The target is a resolvase/invertase-type recombinase catalytic domain-containing protein from Nocardia.

Target sequence: MGSEPTALGYLRRDVSGAQRAWDTTQIRNLAKRLGYHLLTTVEYDAATEDPVGQLISMVQAHGLEALITPTLDHLEGNAEPLVNSCDIITARPEHTYARWAIPQYDTGA

Starting antibody Fv, with VH and VL each numbered sequentially: VH: QVQLQQSAAELARPGASVKMSCKASGYTFTGYNMHWIKQRPGQGLEWIGYINPKYGAAEYNQKFRDKTTLTADKSSSTAYMQLSSLTSEDSAVYYCARVSWKYNGFDYWGQGTLVTVSA VL: QAVVTQESALTTSPGETVTLTCRSSTGAIKPANGVNWVQEKPDHLFTGLIGGTDKRLPGVPARFSGSLIGDKAALTITGAQTEDEAIYFCALRKGNTAVFGGGTKLTVL

Here is the predicted structure of the unmutated complex.
Amino acid sequence: MGSEPTALGYLRRDVSGAQRAWDTTQIRNLAKRLGYHLLTTVEYDAATEDPVGQLISMVQAHGLEALITPTLDHLEGNAEPLVNSCDIITARPEHTYARWAIPQYDTGA
Amino acid sequence: QVQLQQSAAELARPGASVKMSCKASGYTFTGYNMHWIKQRPGQGLEWIGYINPKYGAAEYNQKFRDKTTLTADKSSSTAYMQLSSLTSEDSAVYYCARVSWKYNGFDYWGQGTLVTVSA
Amino acid sequence: QAVVTQESALTTSPGETVTLTCRSSTGAIKPANGVNWVQEKPDHLFTGLIGGTDKRLPGVPARFSGSLIGDKAALTITGAQTEDEAIYFCALRKGNTAVFGGGTKLTVL
């Protein structure tokens, strides 16, 4: 097992809006810097059915170790549905919701 | 203060099972995964797995999947590890340790439970 | 699978800077590995020092720092003290699992 871990990029077009090209670039650059092979970036929108279920299916089908997204807003502010399947990594702020730890959302504490 | 208090040393025969405990205090038990680590003399540390005490969901190192069972009791803020089908290879000190999401690291450790397996 | 290798022993003196390293058999250590450093003192007293490669845990003295140097992870103690005599373990995270190194015994004379 000497190969790079694999990640999936993810964004919602309706959340990115005018920042979509920038968000795609941030995902690619972050994957490279952290040491992931980026499989692809999946782009959904507000009409997408069961986006979490589709993402879980892709993570399982490809043995992905992480999902990289611009902000947690692309996951409706909640990493918990996916973090049992892979790490969740945001770019703004840069943070890793690691599978082995329970996420502690910003409470100011 | 955060404390992880582990149960007393165990002496067991080959083929038996033992169940040890890790009682947490000083924080919200269901807010942190509890990890378990094995230390044999001269062998360093081996990661066993963790339990999410909120849902009772556990993840295991593949080496230990058939050896260990991780559980948690929310009402007593206690995590448990059971070792089955004991052999001399299971003689070790076993630690519980909490993992912090913020620091992505082991932030508090129990004092260890010695398990001795002898005929 | 992965074997994590550390120096078996190092000797330093009070006031000196010492660096302990952690190497993986599977390749270069990356930020994705979320390296942990832990300290063991006599009678099985374990204390976490570093998580997420370079994040000092609360209460850990500022002389301890974590980094990546070339292909290795490093724990640097800047201005070692006699109470730093201990065994130091690194751990590499991969997904929701971890692999520990064999530990480095640091002697401070």
């Amino acid at each position: 097992m000497g190969s790079e871990p694999t990640a999936l990029g993810y964004l919602r077009r309706d959340v990115s809006g005018a920042q979509r090209a920038w968000d795609t670039t941030q995902i690619r650059n972050l994957a490279k810097r952290l040491g992931y092979h980026l499989l692809t970036t999946v782009e959904y929108d507000a009409a997408t059915e069961d986006p979490v279920g589709q993402l879980i299916s892709m993570v399982q089908a490809h043995g992905l170790e992480a999902l990289i997204t611009p902000t947690l807003d692309h996951l409706e502010g909640n990493a918990e549905p996916l973090v049992n399947s892979c790490d969740i990594i945001t770019a703004r702020p840069e943070h890793t919701y690691a599978r082995w730890a329970i996420p502690q959302y910003d409470t100011g504490a | 203060q955060v404390q992880l208090q582990q149960s007393a040393a165990e002496l067991a025969r080959p083929g038996a099972s033992v169940k040890m405990s890790c009682k947490a205090s000083g924080y919200t038990f269901t807010g942190y995964n509890m990890h378990w680590i094995k230390q044999r003399p001269g062998q360093g540390l081996e990661w066993i797995g963790y339990i999410n005490p909120k849902y009772g969901a556990a993840e295991y190192n593949q080496k230990f999947r058939d050896k260990t069972t991780l559980t948690a009791d929310k009402s007593s803020s206690t995590a448990y590890m059971q070792l089955s089908s004991l052999t001399s290879e299971d003689s070790a000190v076993y630690y519980c340790a909490r993992v912090s999401w913020k620091y992505n690291g082991f932030d508090y450790w129990g004092q260890g439970t010695l398990v001795t397996v002898s005929a | 699978q992965a074997v994590v290798t550390q120096e078996s022993a190092l000797t330093t003196s009070p006031g000196e800077t010492v660096t302990l390293t952690c190497r993986s058999s599977t390749g270069a250590i990356k930020p994705a590995n979320g390296v942990n450093w832990v300290q063991e003192k006599p009678d099985h007293l374990f204390t976490g020092l570093i998580g997420g490669t370079d994040k000092r845990l609360p209460g850990v003295p500022a002389r301890f720092s974590g980094s990546l140097i070339g292909d290795k992870a490093a724990l640097t103690i800047t201005g070692a003290q006699t109470e730093d005599e201990a065994i130091y373990f690194c751990a590499l995270r991969k997904g929701n699992t971890a692999v520990f190194g064999g530990g480095t015994k640091l002697t401070v004379l």

All structures and binding outcomes here are computed predictions, not measurements.

## Mutant 1

VH T30I + VH Y50L + VL P31D is predicted to underperform the starting design, our first template (the best design so far). No reliable pose emerges, so the cause stays open. In the template, VH T30 only grazes the target, but VH Y50 hydrogen-bonds to the target's R99 backbone and rests against its W100, while VL P31 meets its L34. Leucine cannot make that bond, and aspartate is a poor partner for a hydrophobic side chain.

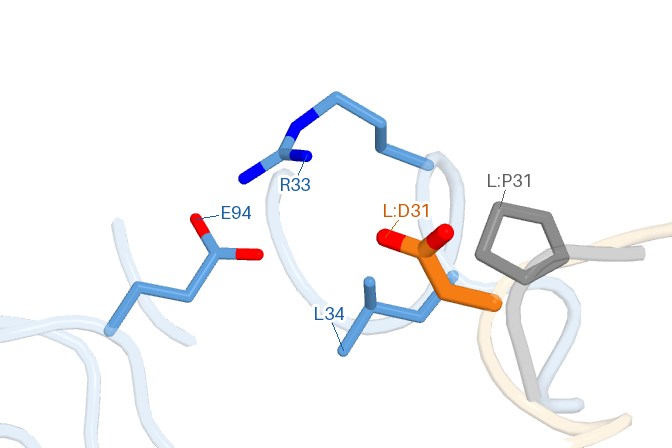
VL P31D near target R33, L34 and E94, with the old side chain gray, the new one orange and target residues blue. Dashes in these pictures mark polar contacts in a single prediction; some don't hold up in repeat predictions, and the text doesn't count them.

## Mutant 2

Against the template, VH Y32E + VH S100N + VL T26I likely wins on binding by a large margin, and it becomes the new template. All three positions are peripheral before and after, so their own contacts do not explain the gain. Elsewhere, VH Y55 gains a hydrogen bond to target E80, and VH N104 switches its bond from target W100 to the T96 backbone. The effect may be indirect.

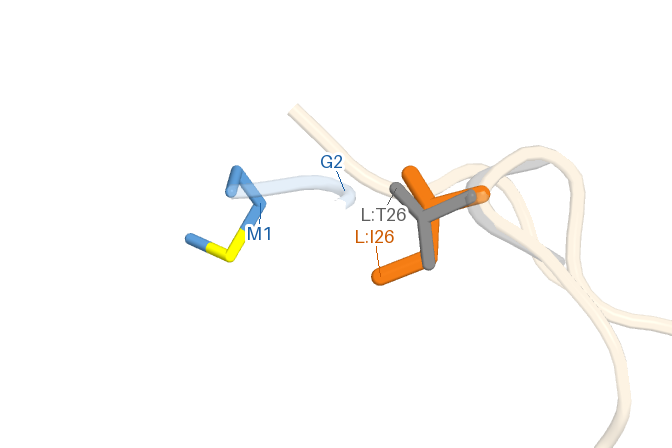
VL T26I beside target M1 and G2.

## Mutant 3

The predicted verdict on VH N33L + VH Y55R + VL K94N is reduced binding. VH L33 still lies against target W100, A101 and I102, but lacks asparagine's hydrogen bond to the W100 backbone. VH R55 gives up the bond to target E80, and VL N94 loses the salt bridge to target E65. Each mutation removes a polar interaction, and any could contribute.

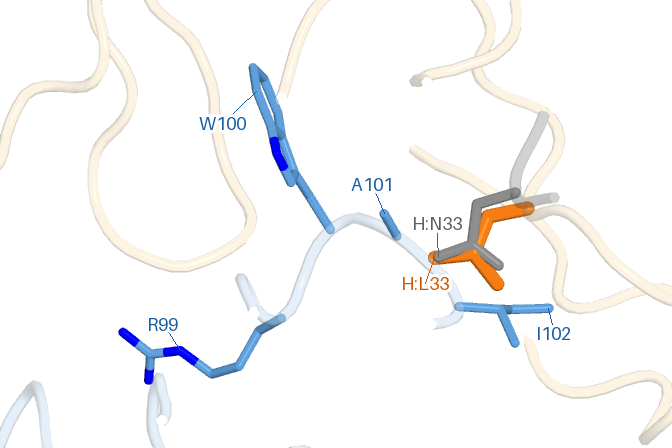
VH N33L among target R99, W100, A101 and I102.

## Mutant 4

The modelled effect of VL N96F leaves binding comparable to the template, which stays. Phenylalanine keeps asparagine's contact with target R99 but loses the one with W100, while VH E59 gains a salt bridge to R99. These changes may offset each other.

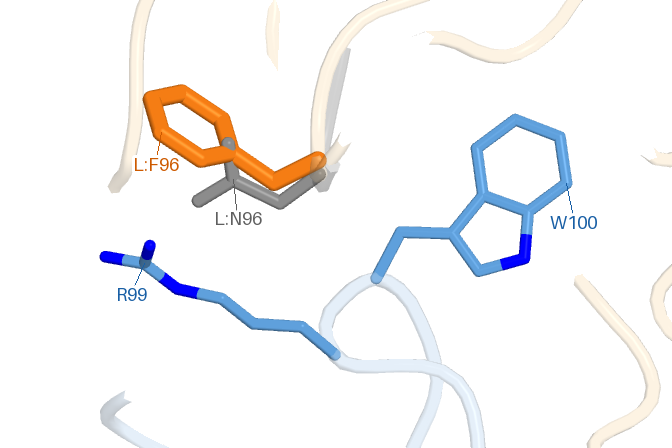
VL N96F beside target R99 and W100.

## Mutant 5

Here VH N52Q + VL I26R + VL N36R sharply lowers predicted binding, and no dependable pose remains. In the template, VH N52 rests on target I102, VL I26 brushes the target's N-terminus, and VL N36 sits at the edge of target W100. A bulky, charged arginine might crowd that tryptophan, but the cause cannot be assigned.

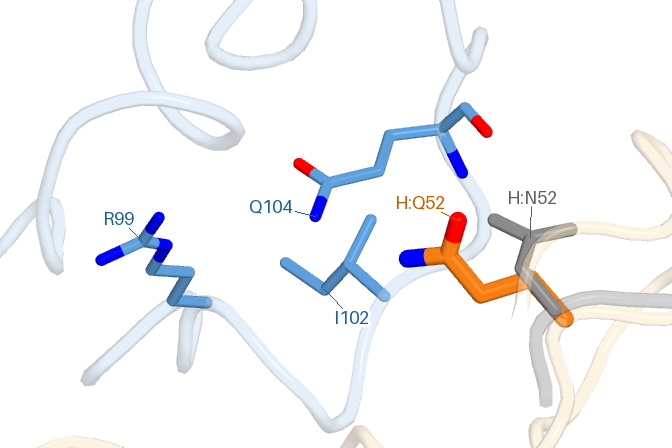
VH N52Q near target R99, I102 and Q104.

## Mutant 6

VH Y50F + VL G95D + VL N96D is expected to underperform the template. VH F50 keeps its ring against target W100, but without the hydroxyl it loses the bond to the R99 backbone. VL D96 gains a salt bridge to target R99 yet sits near target D87, and VL D95 approaches target E65. Repulsion between these acids plausibly outweighs the new bridge.

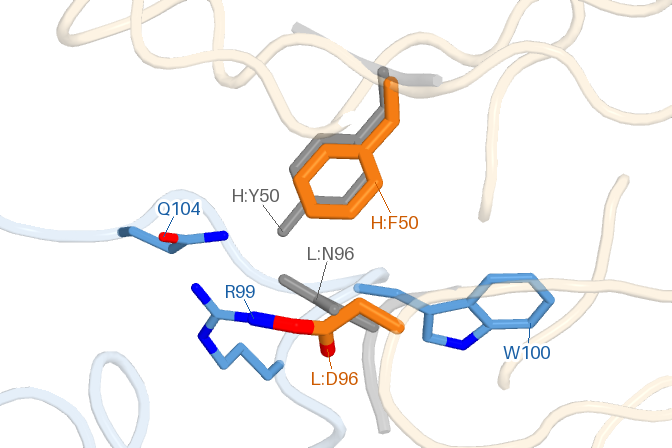
VL N96D and VH Y50F with target R99, W100 and Q104.

## Mutant 7

Against the template, VH Y50R + VH N52G + VL G95R likely ties on binding and is not kept. VH R50 still contacts target W100, but trades the R99 backbone bond for a like charge near that residue. VH G52 loses target I102. Meanwhile VL R95 forms a salt bridge with target E65 and a hydrogen bond to the G63 backbone, perhaps compensating. Compare mutant 6: this acidic patch appears to suit a positive partner.

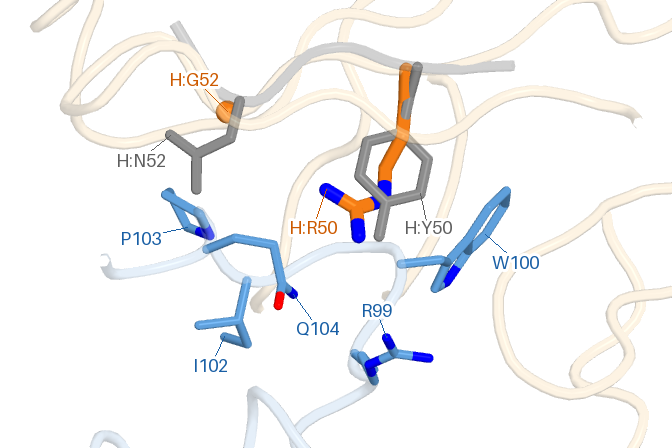
VH Y50R and VH N52G along target R99, W100 and I102 to Q104.

## Mutant 8

The computed verdict on VH G31Y is essentially unchanged binding, so the template stays. Glycine only grazes target I102 and Q104, whereas tyrosine lies against Q104 and hydrogen-bonds to it through its own backbone. Extra contact at this rim does not automatically pay.

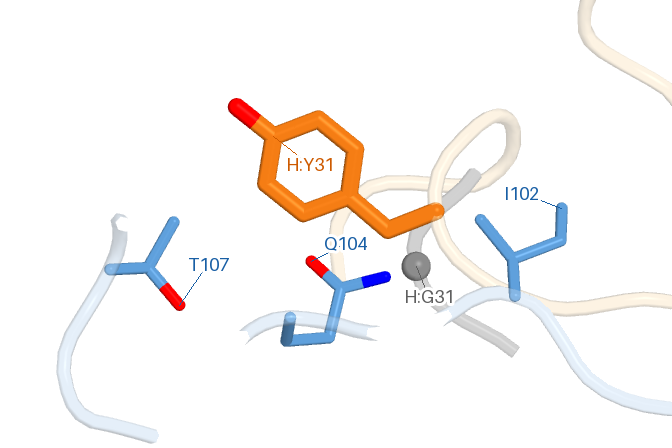
VH G31Y near target I102, Q104 and T107.

## Mutant 9

The predicted effect of VH H35I + VH N52F + VH K54Y is weaker binding. VH H35 both touches target W100 and bonds to its backbone, and isoleucine does neither. VH F52 shifts from target I102 to Q104, and VH Y54 loses a marginal contact with target E80. The hydrogen bonds from VH Y50 and VH Y55 also disappear, suggesting a broadly disturbed polar network.

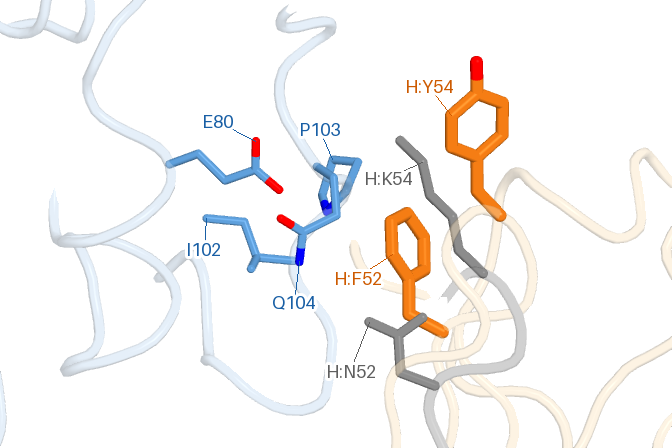
VH N52F and VH K54Y with target E80, I102, P103 and Q104.

## Mutant 10

Here VL K30R + VL P31F + VL A32T lowers predicted binding. These CDR-L1 residues face the end of a target helix at L34 and the loop after it. VL R30 gains a hydrogen bond to the target's G35 backbone, and VL F31 keeps the L34 contact. VL T32, however, loses alanine's backbone-to-backbone bond with target L34, a possible reason for the decline.

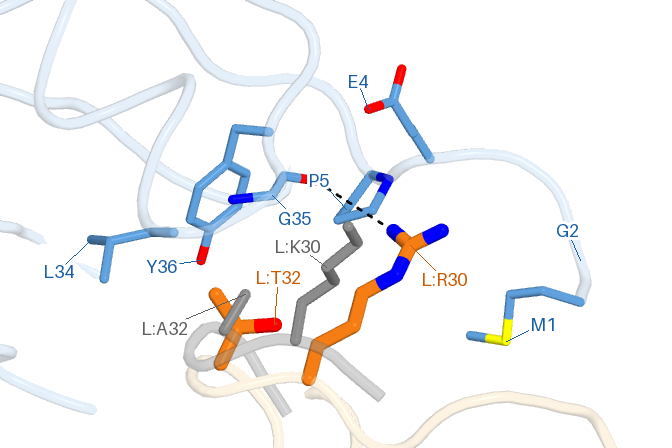
VL K30R and VL A32T near the target's N-terminal residues and L34 to Y36.

## Mutant 11

VH E32Y + VH N104Q + VL A32I is predicted to underperform the template. VH position 32 stays marginal. VH Q104 keeps the bond to the target's T96 backbone and adds one to W100. VL I32 keeps the backbone bond to target L34 and reaches P5. Although VL N96 loses touch with target W100, these mostly favorable contacts do not explain the result.

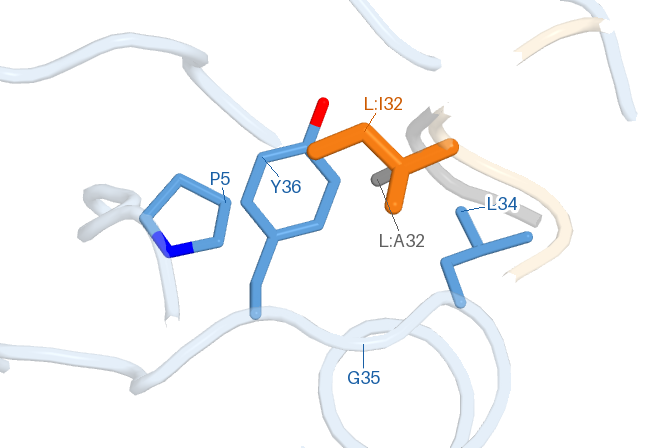
VL A32I among target P5, L34, G35 and Y36.

## Mutant 12

Against the template, VH W101R + VL P31T + VL A32V likely loses on binding by a wide margin. In CDR-H3, VH W101 contacts target H95, I102 and Q104. Arginine moves onto A101, I102 and P103, placing a charge against nonpolar residues, which may be costly. VL T31 retains target L34, and VL V32 keeps its backbone bond there while reaching P5.

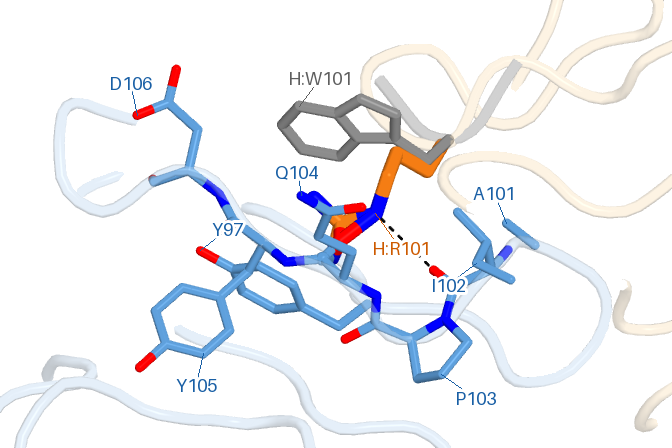
VH W101R near target Y97 and A101 to D106.

## Mutant 13

The predicted verdict on VL A32R is improved binding, and this mutant becomes the template. Arginine preserves the backbone bond to target L34, extends across P5, L34, G35 and Y36, and adds a hydrogen bond to the G35 backbone. As the only mutation, it earns the credit. Its long, polar-tipped side chain seems to suit this surface, although the β-branched threonine, isoleucine and valine were never tested alone.

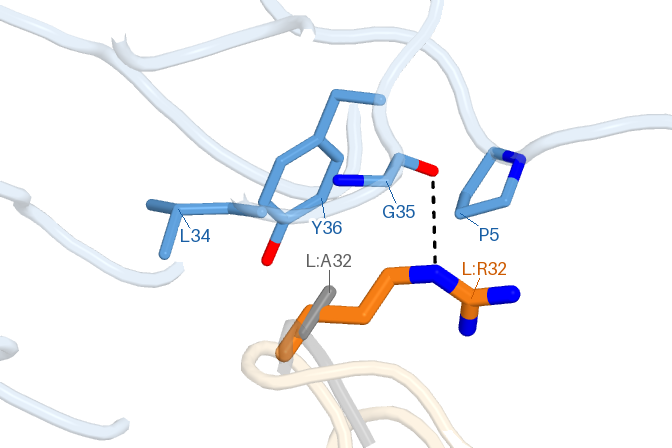
VL A32R against target P5, L34, G35 and Y36.

## Mutant 14

The modelled effect of VH G31N + VH E32Y + VH W101S is stronger binding, and all three pass into the template. VH S101 gives up tryptophan's contacts with target Y97 and I102, but hydrogen-bonds to H95 and the Q104 backbone. VH N31 and the restored VH Y32, both replacing marginal residues, also bond to target Q104, and VH K102 reaches target T107.

A small residue may let the target's loop settle closer, since VH Y32 made no such bond alongside the tryptophan in mutant 11. Still, no mutant isolates the serine.

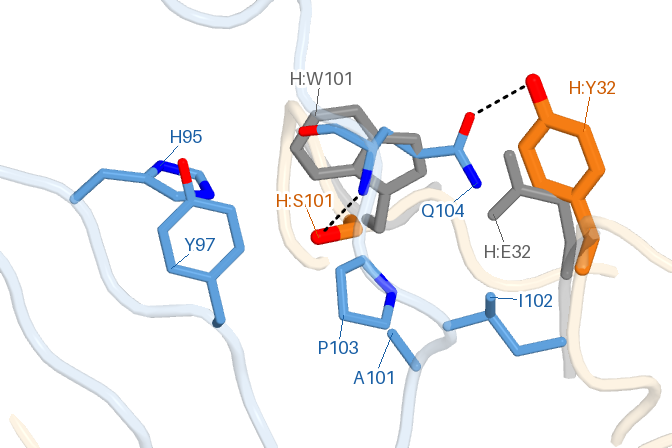
VH W101S and VH E32Y with target H95, Y97 and A101 to Q104.

## Mutant 15

Here VH N31M + VH S101L + VL K94A lowers predicted binding. VH M31 keeps its backbone bond to target Q104, and VL A94 loses only a faint contact with target E65. VH L101 gains nonpolar contacts with target Y97, A98 and A101 but forfeits serine's hydrogen bonds. The VH Y32 bond to target Q104 and the VH K102 contact with T107 also vanish, suggesting that added packing does not replace the polar fit.

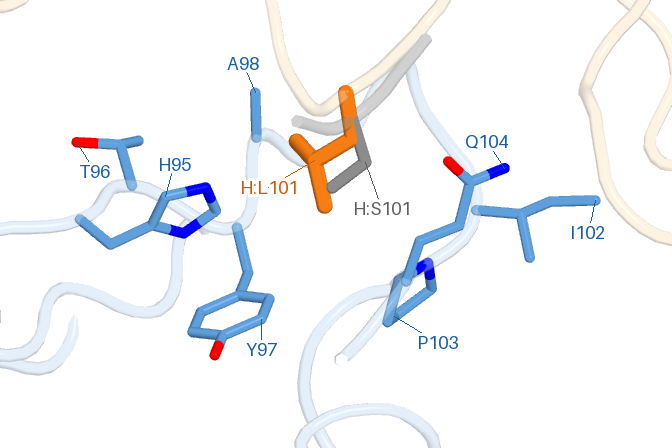
VH S101L among target H95 to A98 and I102 to Q104.

## Mutant 16

VH P53L + VH S101N + VL P31M is expected to underperform the template. VH position 53 remains marginal, and VL M31 still meets target L34. VH N101 keeps serine's hydrogen-bond partners and adds the target's T96 backbone. Yet VH K102, VL R32 and VL A98 lose packing against target T107, G35 and W100, respectively. The contacts give no clear cause, but polarity at VH 101 does not guarantee a gain.

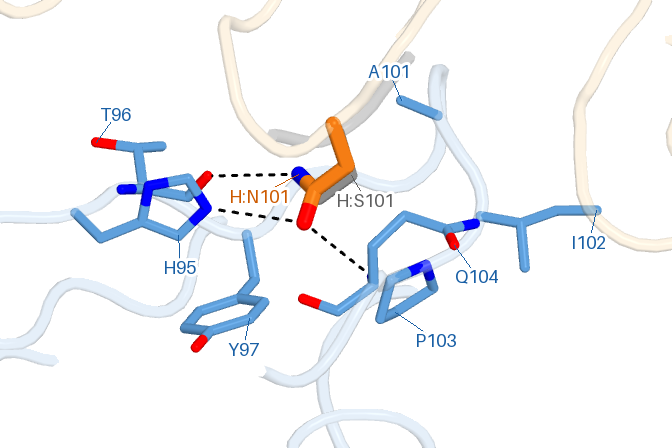
VH S101N among target H95 to Y97 and A101 to Q104.

## What the target wants

Mutant 14 is the best design, predicted to bind far better than the start. Its net mutations are VH G31N + VH S100N + VH W101S + VL T26I + VL A32R.

Final sequence: VH: QVQLQQSAAELARPGASVKMSCKASGYTFTNYNMHWIKQRPGQGLEWIGYINPKYGAAEYNQKFRDKTTLTADKSSSTAYMQLSSLTSEDSAVYYCARVNSKYNGFDYWGQGTLVTVSA VL: QAVVTQESALTTSPGETVTLTCRSSIGAIKPRNGVNWVQEKPDHLFTGLIGGTDKRLPGVPARFSGSLIGDKAALTITGAQTEDEAIYFCALRKGNTAVFGGGTKLTVL

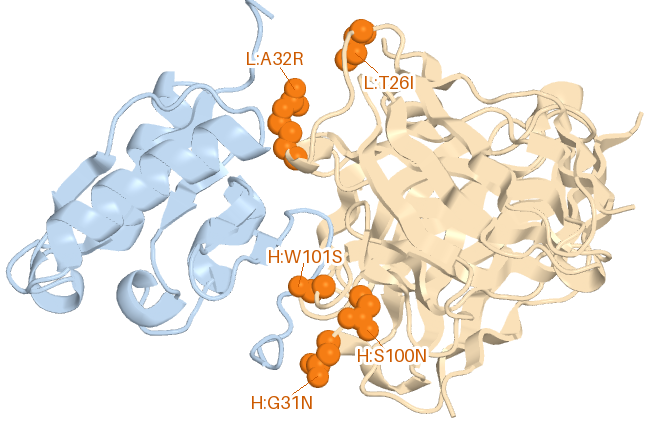
The final complex, with the target pale blue, the binder pale orange and side chains that differ from the start as orange spheres.

The interface centers on target W100 and its loop. The predictions favor surrounding that ring with VH H35, Y50, V99 and F106 and VL R93 and A98, while polar side chains at VH 33, 35 and 50 bond to the loop's backbone. Along target H95 to Q104, they favor a small polar serine at VH 101, together with VH N31 and Y32 as partners for Q104 and VH N104 for the T96 backbone.

On the VL side, the predictions favor proline at 31 against target L34, a long arginine at 32 bonding to the L34 and G35 backbone, and a positive charge at 93 opposite target D87.

They disfavor acids near target E65 and D87, hydrophobic replacements for the side chains that bond to the W100 backbone, and arginine or leucine at VH 101. These warnings come from combined mutations, so each is less certain than the isolated predicted gain from VL A32R.